A nanobody against a Staphylococcus GrpB family protein

Our target was a GrpB family protein from Staphylococcus, with this sequence: MEIEVQLYQKQWPILFEIEKSNIKAILSEEVIKIHHIGSTAVENLKAKPIIDMLVVVNKIEKIDDYNEVLMSLGYTSLGENGITGRRFFIKGENPRTHHIHIFQQDKIYEITRHIAVRDYLRKFEKIAREYEQLKEQLAQHFPDDRQNYCDGKEPFMKKLEQDALTWYLN

The starting nanobody, numbered sequentially along its chain, was: EVQLVESGGGLVQPGGSLTLSCAASGFTFRLYTMAWYRQAPGKKRELVAAILIDGRGLYMDSVKGRFTISRDNAKNSVYLQMNSLRAEDTAVYYCARINYASDLPDSWGQGTLVTVSS

All structures and outcomes were computed rather than measured, with each mutation judged from its predicted interface.

We begin with D103G, in the nanobody's CDR3. Asp103 lay against the target's Ile18 and like-charged Glu19, and hydrogen-bonded to Asn22 and His98. The variant ranked lower than the start, which remained our reference, the best design so far. No reliable pose emerged, perhaps because glycine removed the side chain and loosened the loop.

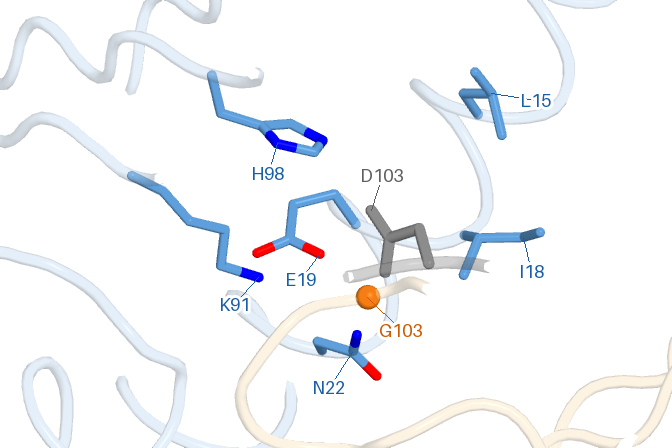
D103G, with the old side chain gray, the new residue orange, and target residues including Glu19, Asn22 and His98 blue. Only one of the repeated predictions is pictured each time, with dashes for its possible hydrogen bonds; the text follows the consensus of the predictions, so the two can differ.

Round two made A101V, where the binder's Ala101 had a backbone hydrogen bond to target Lys91. Predicted affinity was higher, and this became the reference. Valine kept the bond and also reached target Leu73, probably burying more nonpolar surface.

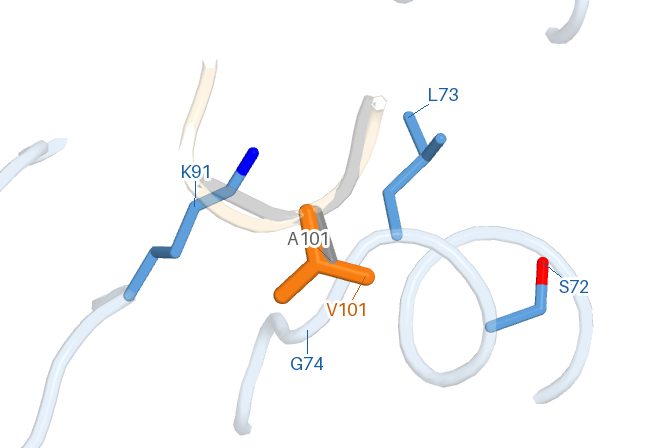
A101V beside target Leu73 and Lys91.

Next came T33L in CDR1, where Thr33 rested on Ile18 in a target helix. The modelled interaction got much weaker, and the mutation was dropped. The nanobody could not be placed with confidence; leucine may have been too bulky here.

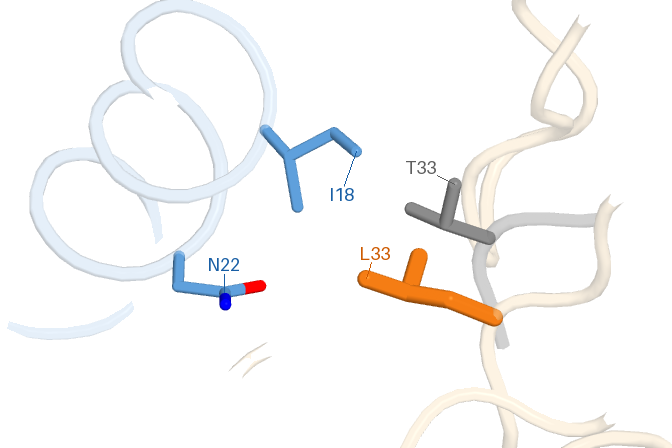
T33L near target Ile18 and Asn22.

Round four tried A50R in CDR2, at an alanine that only grazed target Ile18. It ranked far below the reference. With no dependable pose, we can only suspect that a long, charged side chain fitted badly beside that hydrophobic residue.

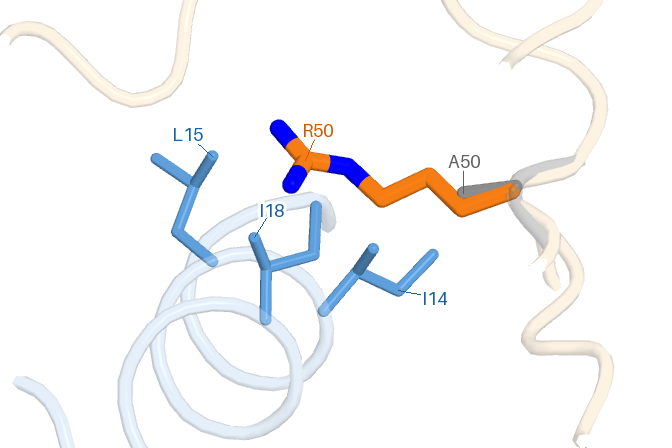
A50R laid onto the reference pose, with target Ile14, Leu15 and Ile18.

Round five paired Y100K with V101K. Both original residues touched target Leu73, and the valine's backbone bonded to Lys91. Predicted binding was essentially unchanged, so the reference stayed. The binder's Lys101 preserved both contacts, plausibly using its hydrocarbon stem in place of valine, while Lys100 traded Leu73 for a backbone bond to Lys91. The two effects could not be separated.

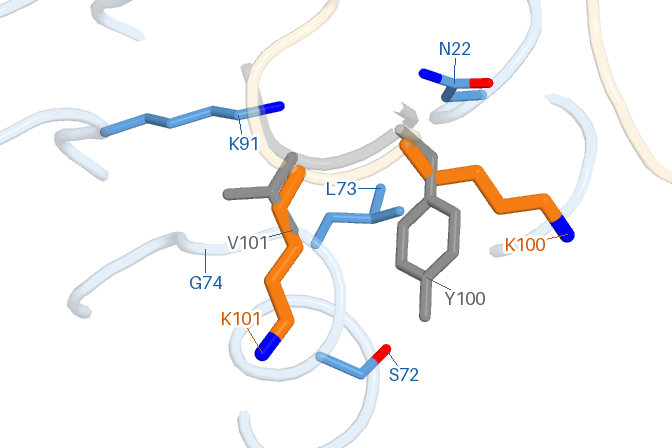
Y100K and V101K near target Leu73 and Lys91.

In round six, L52I changed a CDR2 leucine that sat against target Ile18 and Ser21. This was predicted to impair binding and was set aside. Isoleucine held Ser21 but lost Ile18, while the binder's Asp103 gained a salt bridge to target Lys91. Since the two side chains are the same size, shape was the likely difficulty.

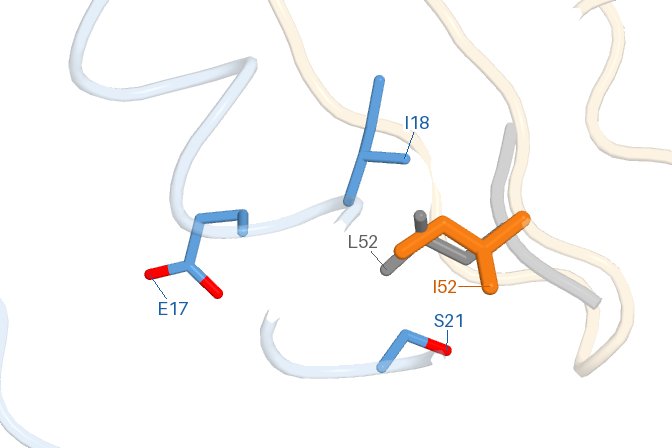
L52I with target Glu17, Ile18 and Ser21.

Round seven combined Y100R and D103N. The tyrosine had leaned on target Leu73; the aspartate had touched target Ile18 and bonded to Asn22 and His98, close to the negative Glu19. The modelled interaction got stronger, and both mutations joined A101V in the reference.

Arg100 still met the target's Leu73, while Asn103 kept its Ile18 and His98 contacts and hydrogen-bonded to Glu19 instead of Asn22. Elsewhere, binder Leu52 and Ile53 picked up target Glu17 and Ser21 respectively, and binder Met60 left target Lys10. Relief of charge repulsion is an appealing explanation, but neither mutation was tested alone.

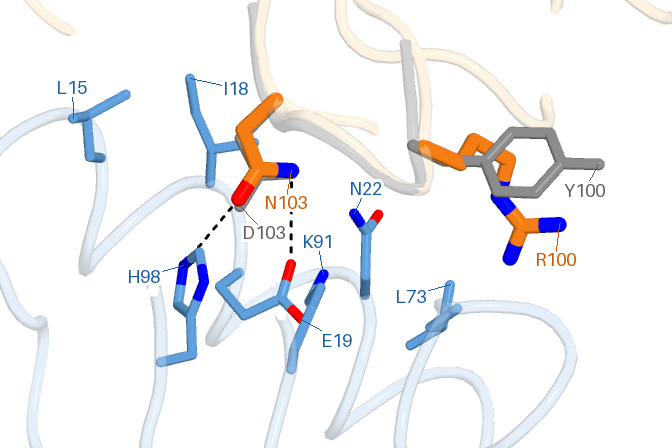
Y100R and D103N among target Glu19, Leu73 and His98.

Round eight brought T33E and L52N together. Both old side chains contacted target Ile18, and the leucine also met Glu17 and Ser21. Predicted affinity was far lower, and neither was kept. There was no trustworthy pose to inspect. A charge beside Ile18 may have been costly, though either mutation could have been responsible.

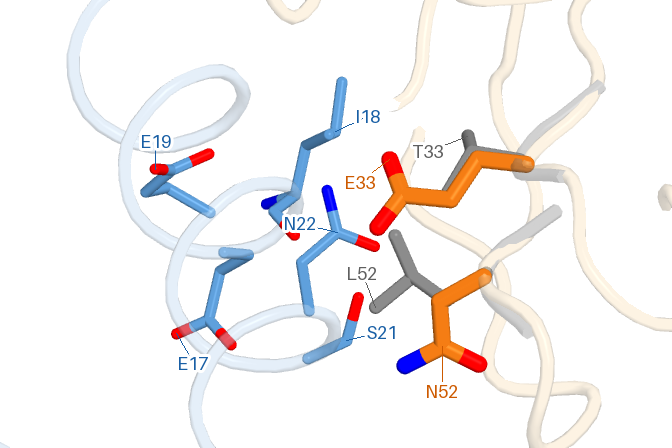
T33E and L52N overlaid on the reference pose, near target Glu17, Ile18 and Ser21.

Then N103W replaced the asparagine that touched target Ile18 and bonded to Glu19 and His98. This ranked far lower than the reference. Its placement was uncertain, and the large indole ring probably lacked room against the helix.

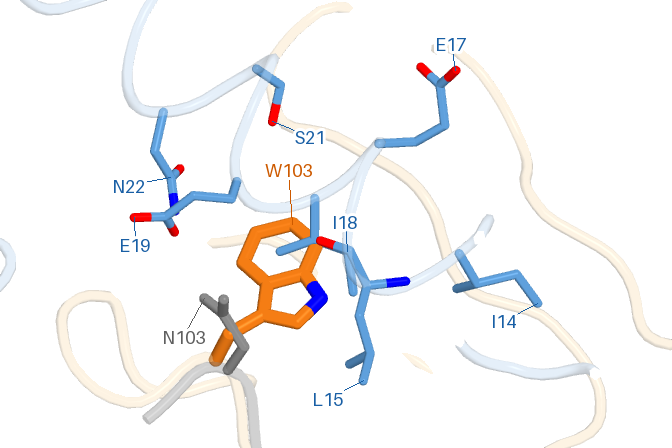
N103W superimposed on the reference pose, by target Ile18, Glu19 and Asn22.

Round ten made L52I and R100V, changing the leucine on target Glu17, Ile18 and Ser21 and the arginine on target Leu73. The modelled interaction got weaker, leaving the reference in place. The binder's Ile52 lost Glu17, its neighbour Ile53 lost Ser21, and Val100 exchanged Leu73 for a backbone bond to target Lys91. In the framework, Met60 regained target Lys10, and Asp61 approached the target's like-charged Glu43. Lost packing may explain the result, but remember that L52I had already ranked lower alone, so we cannot single out valine.

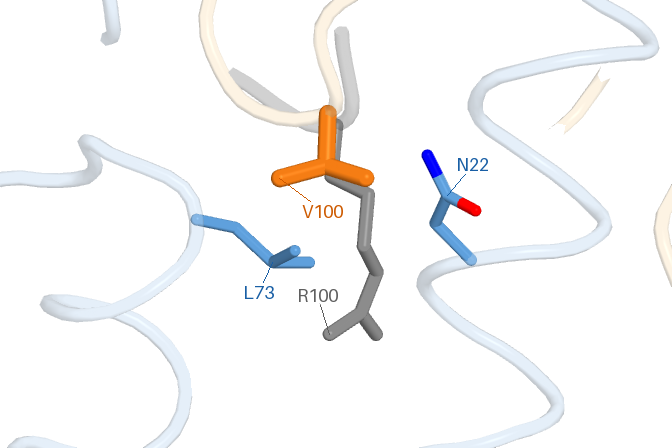
R100V near target Asn22 and Leu73.

Round eleven, T33Q, returned to the threonine resting on target Ile18. Predicted affinity was lower than for the reference. Glutamine kept that contact and even added a hydrogen bond to target Asn22, but binder Ile53 and Arg100 came away from Ser21 and Leu73. Accommodating the longer side chain seems to have cost packing elsewhere.

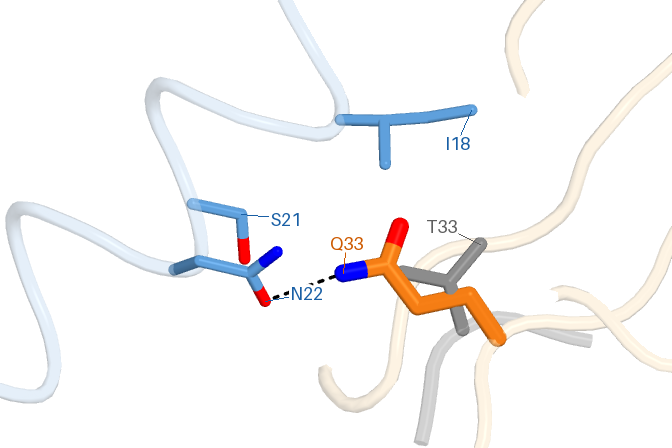
T33Q beside target Ile18, Ser21 and Asn22.

In round twelve, R100N altered the arginine lying against target Leu73. It ranked lower and was discarded. Asparagine merely brushed target Glu19, Asn22, Leu73 and Lys91. Binder Leu52 and Ile53 lost Glu17 and Ser21, although Met60 recovered Lys10. Position 100 apparently needed more length to lie against Leu73.

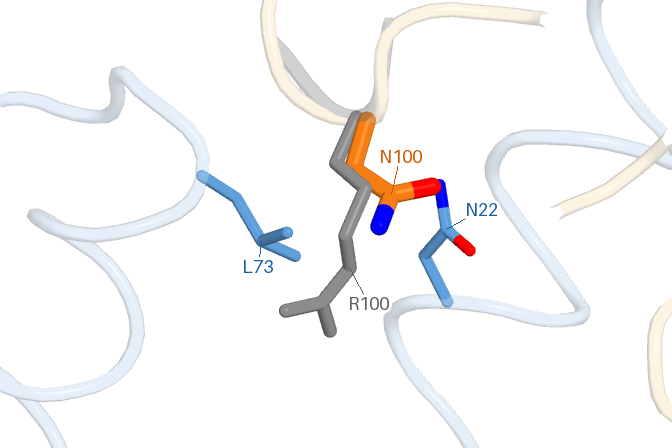
R100N with target Asn22 and Leu73.

Round thirteen was the reversal V101A, at the valine that contacted target Leu73 and bonded through its backbone to Lys91. It was predicted to impair binding severely, so valine stayed. No clear pose was found, but the direction agreed with round two: alanine was probably too small to cover Leu73.

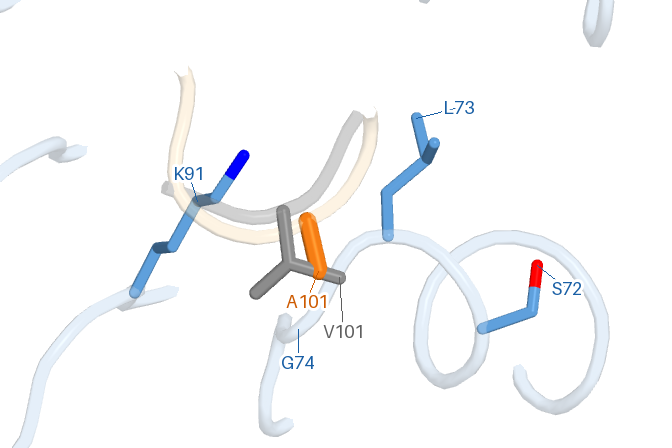
V101A near target Ser72, Leu73, Gly74 and Lys91.

With L52Y, an aromatic ring replaced the leucine against target Glu17, Ile18 and Ser21. The modelled interaction became far weaker than the reference's. The binding geometry was unresolved, though crowding against the helix is a reasonable guess.

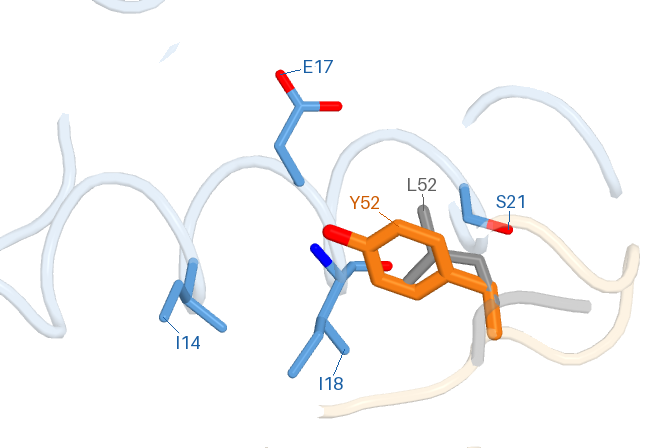
L52Y laid onto the reference pose, beside target Glu17, Ile18 and Ser21.

Round fifteen tried N103V, at the asparagine touching target Ile18 and hydrogen-bonded to Glu19 and His98. The variant ranked about level with the reference, which was retained. Valine gave up both bonds but nestled against Ile18 and His98, and binder Met60 regained target Lys10. This suggests that a compact, neutral side chain mattered more than those particular bonds.

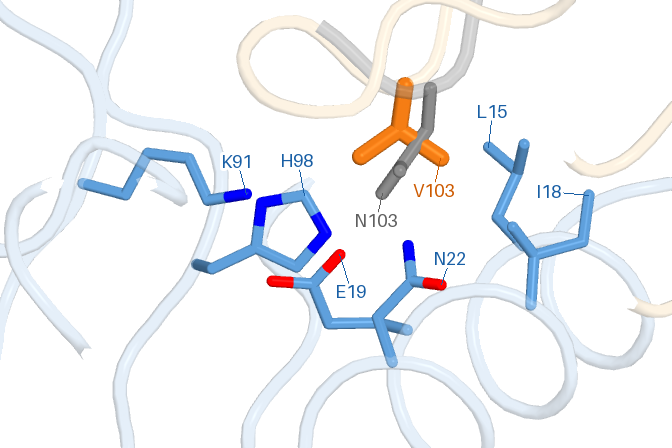
N103V among target Ile18, Glu19 and His98.

Round sixteen made L52T, again at the leucine contacting target Glu17, Ile18 and Ser21. This was predicted to improve binding and became the reference. Threonine touched only Ser21, so the contacts do not explain the gain. A small polar side chain may simply have sat more comfortably beside that serine.

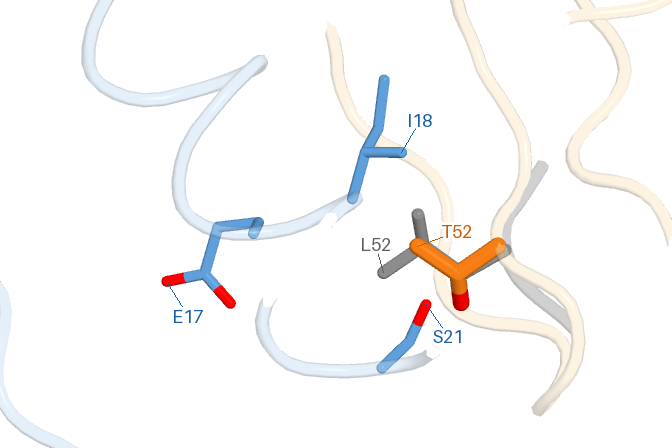
L52T with target Glu17, Ile18 and Ser21.

The best design therefore carried L52T, Y100R, A101V and D103N, and it ranked far higher than the start, with a confidently predicted interface. Its sequence was: EVQLVESGGGLVQPGGSLTLSCAASGFTFRLYTMAWYRQAPGKKRELVAAITIDGRGLYMDSVKGRFTISRDNAKNSVYLQMNSLRAEDTAVYYCARINRVSNLPDSWGQGTLVTVSS

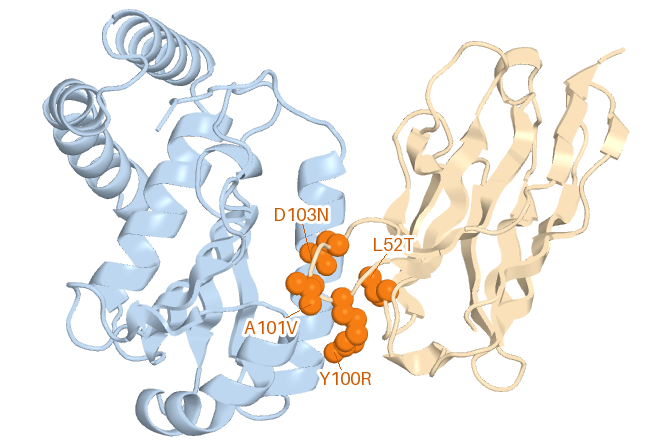
The whole final complex, with the target pale blue, the nanobody pale orange, and side chains that differ from the start as orange spheres.

So what did this target want? Along its helix, the predictions favored small binder residues: Thr33 on Ile18, alanine rather than arginine at 50, and Thr52 alongside Ile53 on Ser21. Around them, binder Leu47, Leu58 and Met60 covered target Ile14, while Arg56 and Asp61 formed salt bridges to target Glu17 and Lys10, although those five positions were never varied.

In CDR3, the predictions favored side chains able to reach target Leu73, with a long one such as arginine at 100 and valine rather than alanine at 101, whose backbone bonded to target Lys91. At 103, beside target Glu19 and His98, they favored something compact and uncharged, either asparagine or valine. The things to avoid were larger residues at 33 and 50, isoleucine or tyrosine at 52, and the extremes of glycine or tryptophan at 103.